# Reading a nanobody interface through its variants

The target was a bacterial cysteine-rich CPCC domain-containing protein.

Target sequence: MEKSDKSEEDKLQCPCCDYFTLEKRGGYDICPICFWEDDGMDLNTIDNHSGPNHMTLREGRLNFIKLGACDLSMIKNVLNASERKNFRFEKRVS

Starting nanobody, numbered sequentially along the chain: EVQLVESGGGLVQPGGSLRLSCAASGFTFSRAMMSWVRQAPGKGLEWVATIFNDGIDKDYVDSVKGRFTISRDNAKKSLYLQMNSLRAEDTAVYYCAKTHRYDYPVTSRGQGTLVTVSS

Co-folded model of the target and the binder:
């Protein structure tokens, strides 16, 4: 278990859902909010295909808005709204 | 550097049980999909089981359902495989693996631990 006094300030923003959930960028960490596997893509590569996710980041971001997860098959694996409150959120526009 | 170290293999009679363990380091274990894969003598690599990063969702190859249980302890950065009702066809080198979330392709694996099921 990671130490609680370090986890919030060490978290980095998920490129798919904009919640601060990742320990590092580009390490294939799986976001617990939206289930995006972080291959290092961000808004500047939003239309590039993400191999691990089988979609573009643009598609993943739109799916999160519509479904609450990066794709439909992952809805059962994501945190609900109550659980999301434990993570910081800052909406980004592209 | 991803490091995965398996242990717990050995010789066991049919119907017996073993518990495999894997110690992980060099990556954020709690944010990774983890799997067990195995390689029987003279055969290719076979996927056995996957456990999701939260430890709740699990998936198994049909031949081990009801007999094997994958589990993880994210605080200890450890992955486990409880193997019950072992059969001769379970004989293989078992590997702890870090995988992608979609279809579980292996990205890293350890050196393996040998399980031999023989009377």
């Amino acid at each position: 278990m990671e130490k609680s006094d370090k986890s919030e300030e060490d978290k980095l923003q998920c490129p798919c859902c904009d919640y601060f959930t990742l320990e590092k960028r580009g390490g294939y960490d799986i976001c617990p909010i939206c289930f995006w596997e972080d291959d290092g893509m961000d808004l500047n590569t939003i239309d590039n295909h993400s191999g691990p996710n089988h979609m573009t980041l643009r598609e993943g971001r739109l799916n999160f808005i519509k479904l609450g997860a990066c794709d439909l098959s992952m809805i059962k694996n994501v945190l609900n709204a109550s659980e999301r409150k434990n993570f910081r959120f800052e909406k980004r526009v592209s | 550097e991803v490091q995965l170290v398996e242990s717990g293999g050995g010789l066991v009679q049919p119907g017996g049980s073993l518990r495999l363990s894997c110690a992980a380091s060099g990556f954020t274990f709690s944010r990774a999909m983890m799997s067990w894969v195995r390689q029987a003598p003279g055969k290719g690599l076979e996927w056995v089981a996957t456990i999701f990063n939260d430890g709740i969702d699990k998936d198994y190859v049909d031949s081990v359902k009801g007999r094997f249980t994958i589990s993880r302890d994210n605080a200890k950065k450890s992955l486990y495989l409880q193997m019950n009702s072992l059969r001769a066809e379970d004989t293989a080198v078992y590997y702890c693996a870090k995988t992608h979330r979609y279809d579980y392709p292996v990205t890293s694996r350890g050196q393996g631990t040998l399980v031999t099921v023989s009377s």

All structures and effects on binding described here were computed rather than measured, and reflect how a structure prediction model judged each interface.

## 1. R101D

In the binder's CDR3, R101 lay against target F35, E37 and N53, hydrogen-bonded with all three, and formed a salt bridge with target D71. Replacing it with aspartate was predicted to weaken binding, so the starting design remained the current lead.

The variant could not be placed reliably on the target. Aspartate is much shorter than arginine, and its negative charge was probably unwelcome near target E37 and D71.

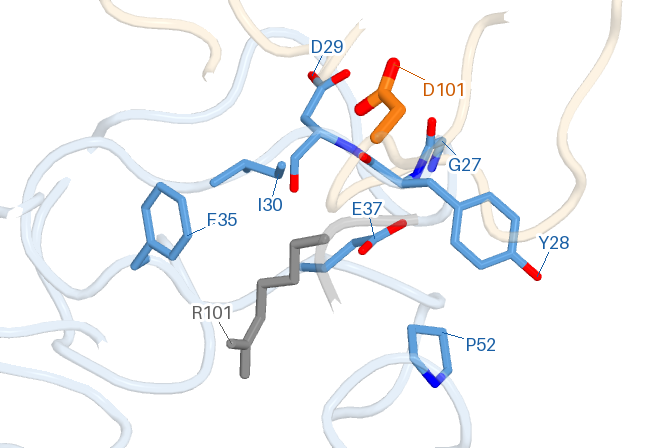
R101D laid onto the earlier design's pose near target I30, F35 and E37, with the old side chain gray, the new one orange and target residues blue. The close-ups each come from a single predicted structure, whose polar contacts are dashed; the text goes by what most predictions agree on, which may be fewer bonds.

## 2. R31N

R31 in the binder's CDR1 rested against target D29 and P32, hydrogen-bonded to the backbone of target T21, and paired backbone to backbone with target I30. It also sat near a like charge, target K11. Asparagine here was a predicted loss and was not kept.

No dependable pose emerged. Any relief from repulsion was apparently outweighed, perhaps because a short amide cannot cover the surface that arginine does.

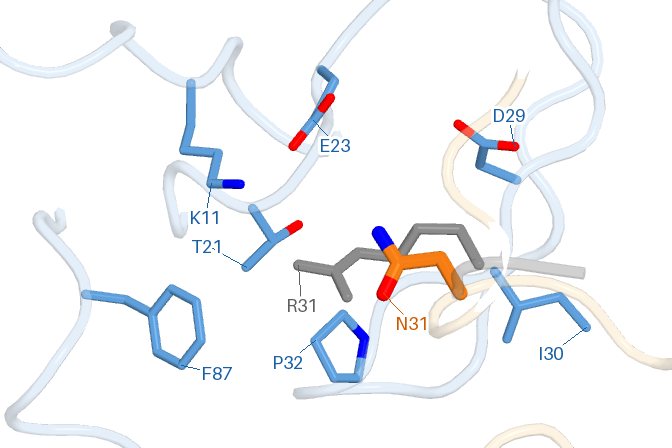
R31N with target K11, T21, D29, I30 and P32.

## 3. D54H/H100I

Binder D54, in CDR2, only grazed target N77. Binder H100, in CDR3, touched target Y28, E37 and P52 and hydrogen-bonded to E37. The pair of edits was inferior by the score, leaving the current lead unchanged.

The new contacts were uncertain. Isoleucine's side chain cannot hydrogen-bond to a carboxylate, which offers one explanation, but its effect could not be separated from that of D54H.

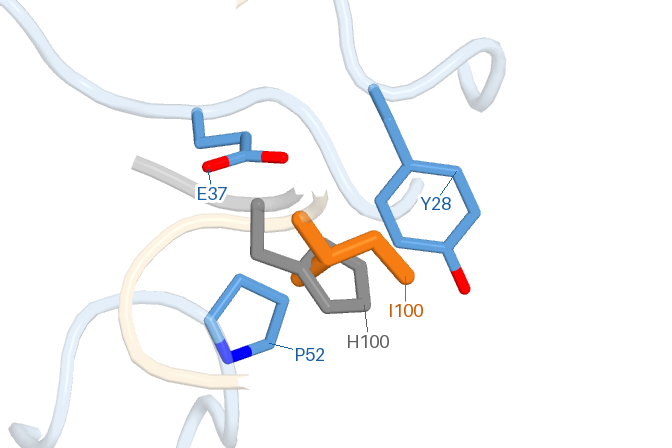
H100I with target Y28, E37 and P52.

## 4. R31S/R101P

This variant replaced two binder arginines: R31, beside target T21, D29, I30 and P32, and R101, beside target F35, E37, N53 and D71. It was predicted to be strongly deleterious and was dropped.

There was no trustworthy pose to inspect. Proline lacks a backbone NH and restricts loop shape, so it may have disrupted the backbone hydrogen bond to target E37. The short serine could have added to the cost.

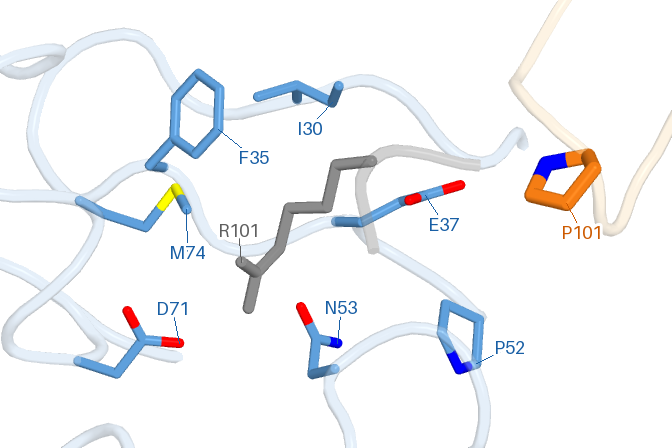
R101P laid onto the earlier design's pose near target F35, E37, N53 and D71.

## 5. R31T

Threonine took the place of binder R31, which had reached the backbone of target T21 and lain along target D29 and P32. The edit was predicted to weaken binding, and arginine stayed.

The binding geometry was left unresolved. Like asparagine, threonine is polar, neutral and short, so the two results together suggested that polarity alone cannot stand in for arginine's reach and hydrogen-bonding tip.

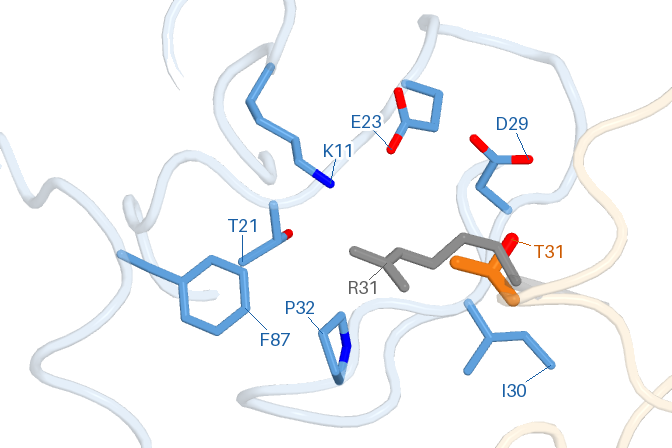
R31T laid onto the earlier design's pose near target T21, D29, I30 and P32.

## 6. F52I/R101Q

F52 in the binder's CDR2 leaned on target F35 and N77, while binder R101 also touched F35, along with target E37, N53 and D71. Editing both produced a large predicted loss, and neither edit was retained.

No convincing complex was modelled. Isoleucine removed an aromatic ring and glutamine removed a positive charge near acidic target residues. Either change, or both, could have been responsible.

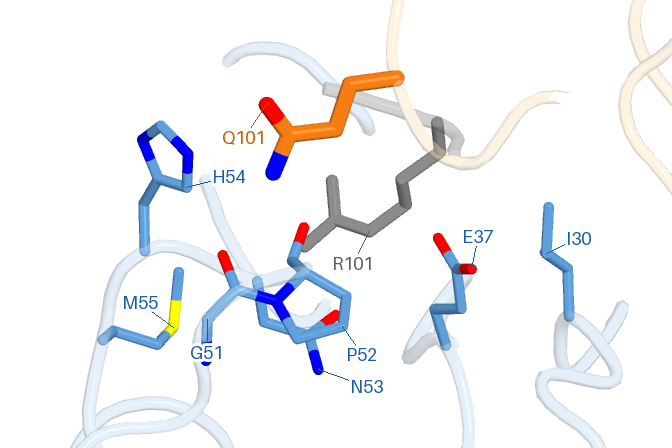
R101Q laid onto the earlier design's pose near target I30, E37, P52 and N53.

## 7. R101K/Y102H

These edits changed neighbors in the binder's CDR3. R101 had its hydrogen bonds and its salt bridge to target D71, whereas Y102 touched only target H54. The variant was predicted to strengthen binding greatly and became the current lead, with both edits carried forward.

K101 preserved the hydrogen bonds with target F35, E37 and N53 and added contact with target M74, although the salt bridge disappeared. H102 touched target N53 as well as H54. Elsewhere, binder K98 gained a hydrogen bond to the backbone of target G27, and binder N53 lost contact with target I30. The slimmer lysine may have let CDR3 settle more favorably, but neither edit was tested alone.

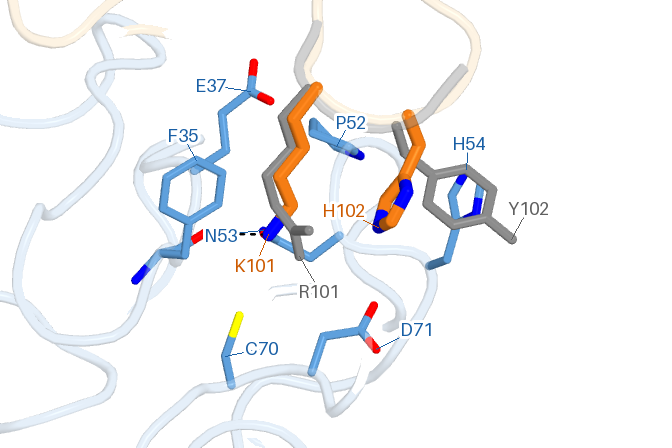
R101K/Y102H with target F35, E37, N53, H54 and D71.

## 8. T107I

T107, further along the binder's CDR3, had no consistent contact with the target. Isoleucine there brought a large predicted gain, and this variant took over as the current lead.

I107 now lay against target Y28, and binder K101 picked up a contact with target I30. Isoleucine keeps threonine's beta branch but is larger and wholly nonpolar, which probably suited the tyrosine ring.

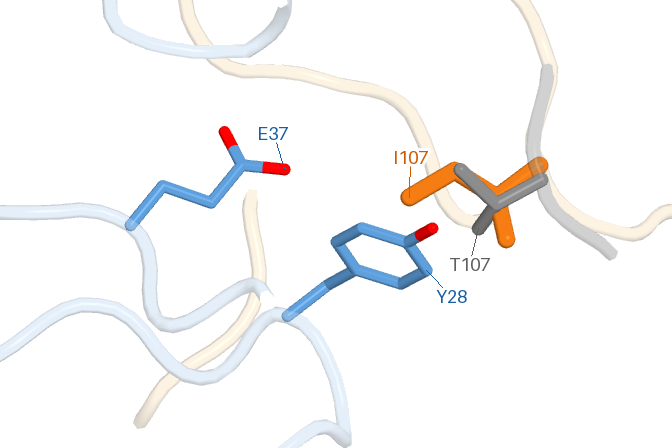
T107I with target Y28 and E37.

## 9. F52Q

Binder F52, whose ring met target F35 and N77, was changed to glutamine. This was far inferior by the score, so phenylalanine was kept.

Q52 hydrogen-bonded to target N77 but no longer touched target F35. Binder D57 lost its own hydrogen bond to N77, and binder K101 lost contact with target I30. In effect, the variant seems to have given up aromatic packing merely to exchange one hydrogen bond for another.

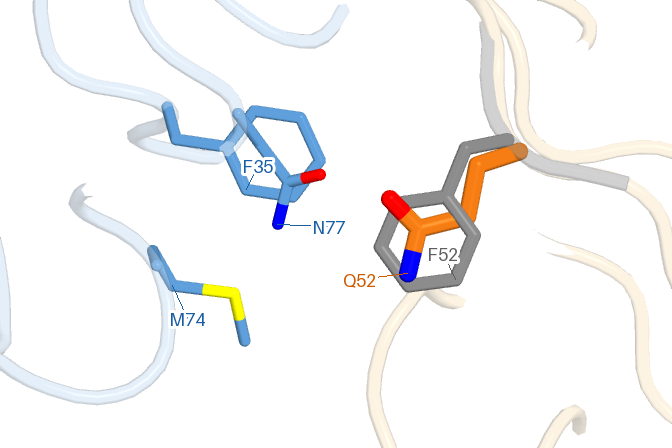
F52Q with target F35, M74 and N77.

## 10. N53P/K101P

In the current lead, the binder's N53, in CDR2, touched target F35. Binder K101 contacted target I30 and M74 and hydrogen-bonded with target F35, E37 and N53. Prolines at both positions were predicted to weaken binding severely, and the variant was set aside.

Its pose was too uncertain to interpret. As in variant 4, proline at 101 removed a backbone donor and a long cationic side chain. That made it a plausible cause, though it came with another edit both times.

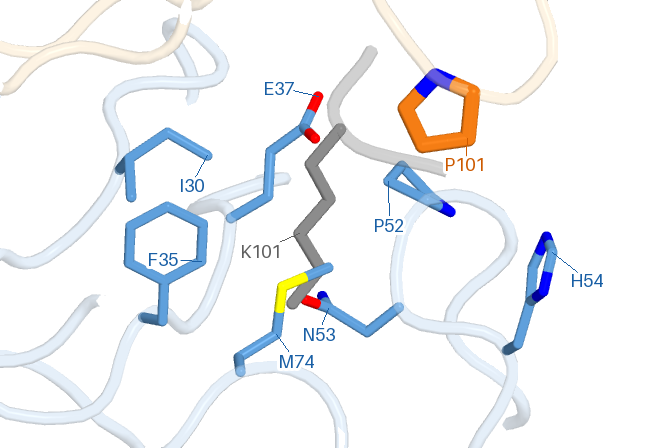
K101P laid onto the earlier design's pose near target F35, E37, N53 and M74.

## 11. N53P/H102Y

Proline again replaced binder N53 beside target F35, while binder H102, which touched target N53 and H54, reverted to tyrosine. The combination was predicted to be beneficial, and both edits passed into the current lead.

P53 maintained the contact with target F35. Y102 kept histidine's partners, reached target M74 and hydrogen-bonded to target D71, doing more than it had in the starting design. Binder T28 also gained a hydrogen bond to target D29. Tyrosine's longer reach or a stiffer CDR2 might explain the gain. Since P53 was tolerated here, K101P became the likelier source of the loss in variant 10.

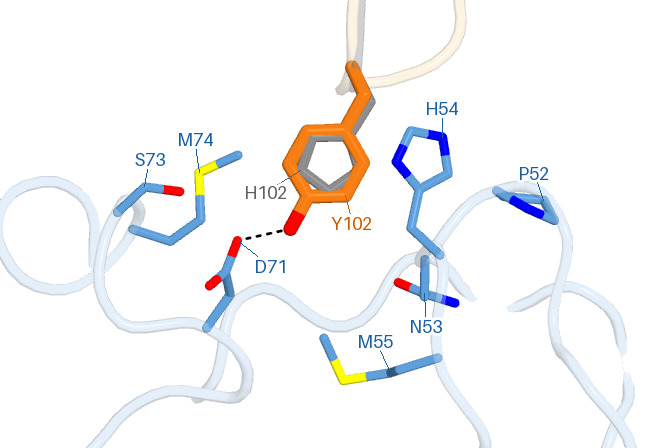
H102Y with target N53, H54, D71 and M74.

## 12. Y102R/I107L

Binder Y102 spanned target N53, H54 and M74 and hydrogen-bonded to target D71, while binder I107 met target Y28. Substituting arginine and leucine gave a predicted loss, so the current lead stood.

R102 formed a salt bridge with target D71 and a hydrogen bond to target S73, and it still touched H54, but the contacts with target N53 and M74 were gone. L107 remained against Y28. The new polar interactions may not have repaid the lost ring packing, or leucine may have fitted less well.

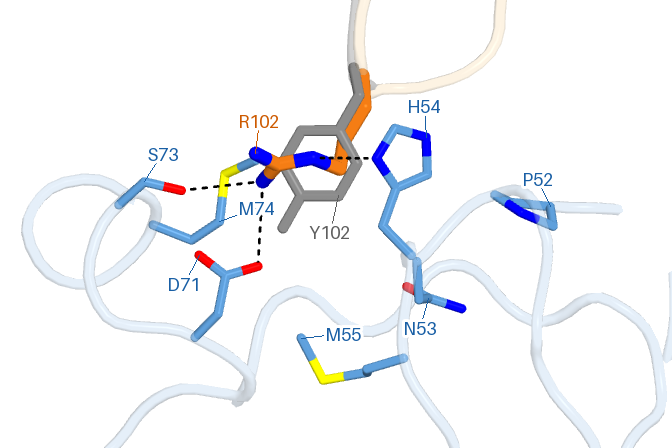
Y102R with target N53, H54, D71, S73 and M74.

## 13. I107A

This edit trimmed binder I107, the partner of target Y28, to a single methyl side chain. It was predicted to be deleterious and was not carried forward.

A107 made no persistent contact with the target. Together with the earlier threonine, this suggested that the position needs enough nonpolar bulk to reach the ring.

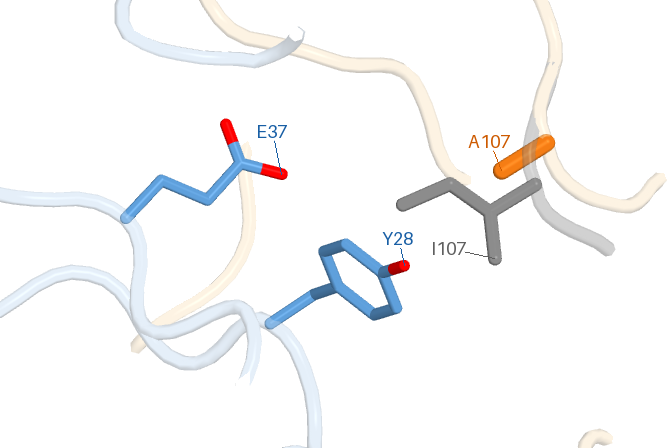
I107A with target Y28 and E37.

## 14. K101W

Binder K101 sat among target F35, E37, N53 and M74, hydrogen-bonding with the first three. Tryptophan in its place led to a large predicted loss, and lysine was retained.

The model did not settle on a reliable arrangement. A rigid, uncharged indole probably could not fit where the flexible lysine lay, or reproduce its side-chain hydrogen bonds.

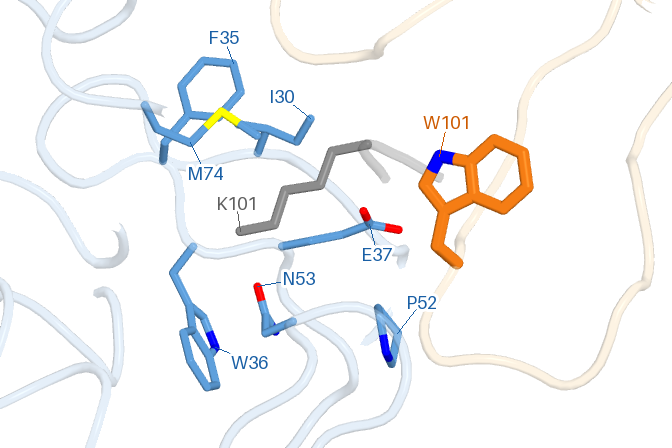
K101W laid onto the earlier design's pose near target F35, E37, N53 and M74.

## 15. T28K

T28 in the binder's CDR1 touched target E23 and hydrogen-bonded to target D29. The change to lysine was predicted to be neutral, and the current lead kept its threonine.

K28 stayed against target E23 and formed a salt bridge with it, but gave up the hydrogen bond to D29. Binder K98 gained a salt bridge to that same aspartate. Charged groups pay to shed water when they pair, which may be why the new interactions brought no clear net benefit.

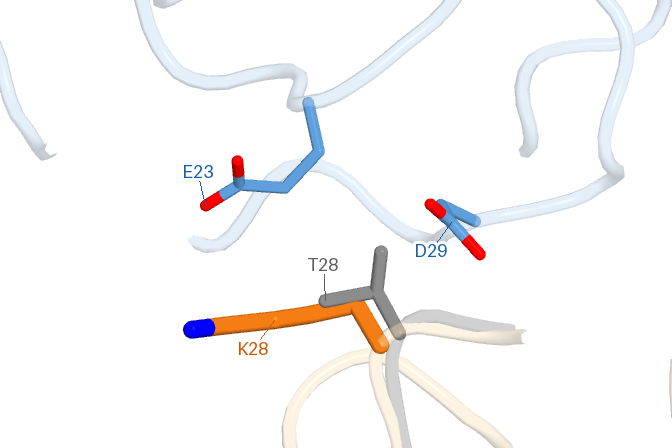
T28K with target E23 and D29.

## 16. K98N

Binder K98, at the base of CDR3, donated a hydrogen bond to the backbone of target G27. Asparagine was far inferior by the score and was not adopted.

No new contacts could be assigned with confidence. Asparagine was probably too short to reach G27, although one hydrogen bond does not readily explain so large an effect.

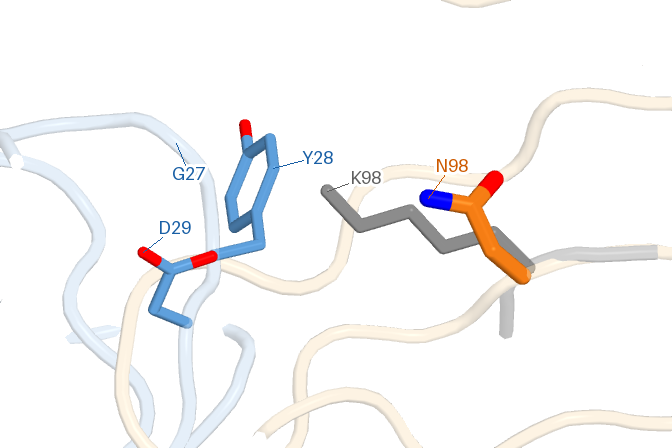
K98N laid onto the earlier design's pose near target G27, Y28 and D29.

## 17. R31K/M33D

Both edits fell in the binder's CDR1, where R31 contacted target T21, D29, I30 and P32, and M33 nestled against target I30 and F35. Together they were predicted to weaken binding sharply, and the current lead was unchanged.

The variant's placement was unreliable. Setting a carboxylate against two hydrophobic side chains was a likely penalty, but whether lysine alone could replace R31 remained unknown.

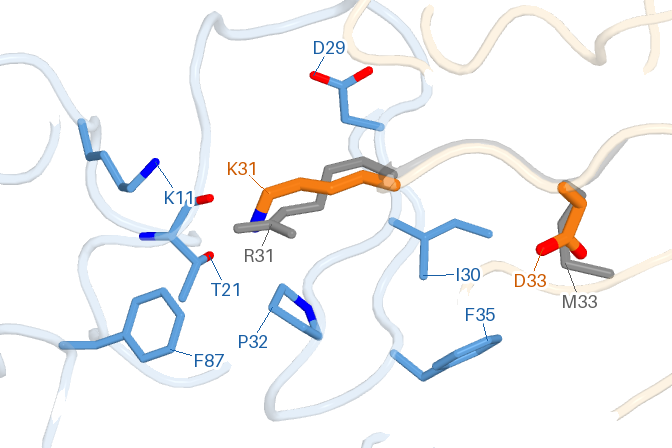
R31K/M33D laid onto the earlier design's pose near target T21, D29, I30, P32 and F35.

## The final design and what the target favors

The best design overall was variant 11, which was far superior to the start by the score and had a confidently predicted interface. It carried N53P/R101K/T107I, with position 102 back at its original tyrosine.

Final sequence: EVQLVESGGGLVQPGGSLRLSCAASGFTFSRAMMSWVRQAPGKGLEWVATIFPDGIDKDYVDSVKGRFTISRDNAKKSLYLQMNSLRAEDTAVYYCAKTHKYDYPVISRGQGTLVTVSS

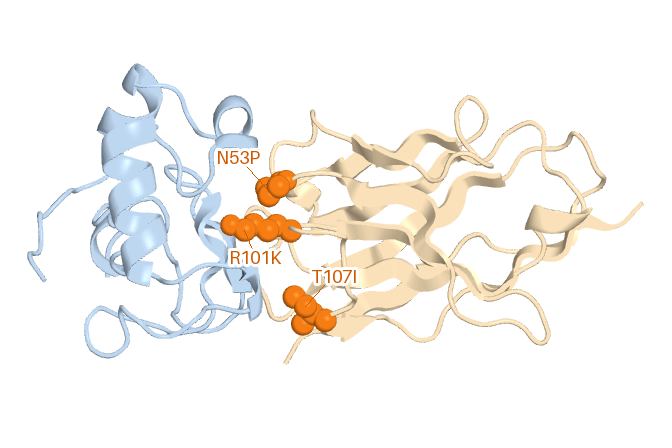
The whole final complex, with the target pale blue, the binder pale orange and the side chains that differ from the start as orange spheres.

The predictions favored a CDR3 built around a long, flexible, positive side chain at binder position 101, with lysine in the best designs hydrogen-bonding to target F35, E37 and N53. Aspartate and tryptophan there were disfavored, as were the pairs containing proline or glutamine. Nearby, the predictions favored lysine at 98 to reach the backbone of target G27. Binder H100 against target E37 and binder Y102 against target H54, D71 and M74 were also supported, though only by paired edits.

The target's nonpolar strand residues were best matched by nonpolar partners: binder I107 for target Y28, binder F52 for target F35 and, less certainly, binder M33 and P53 around that same phenylalanine. In CDR1, arginine was preferred at 31 despite the nearby target K11, while position 28 accepted threonine or lysine.

By these predictions, a binder should avoid shortening residues 31, 98 or 107, placing acidic groups at 101 or probably 33, and trading aromatic packing for an extra polar contact.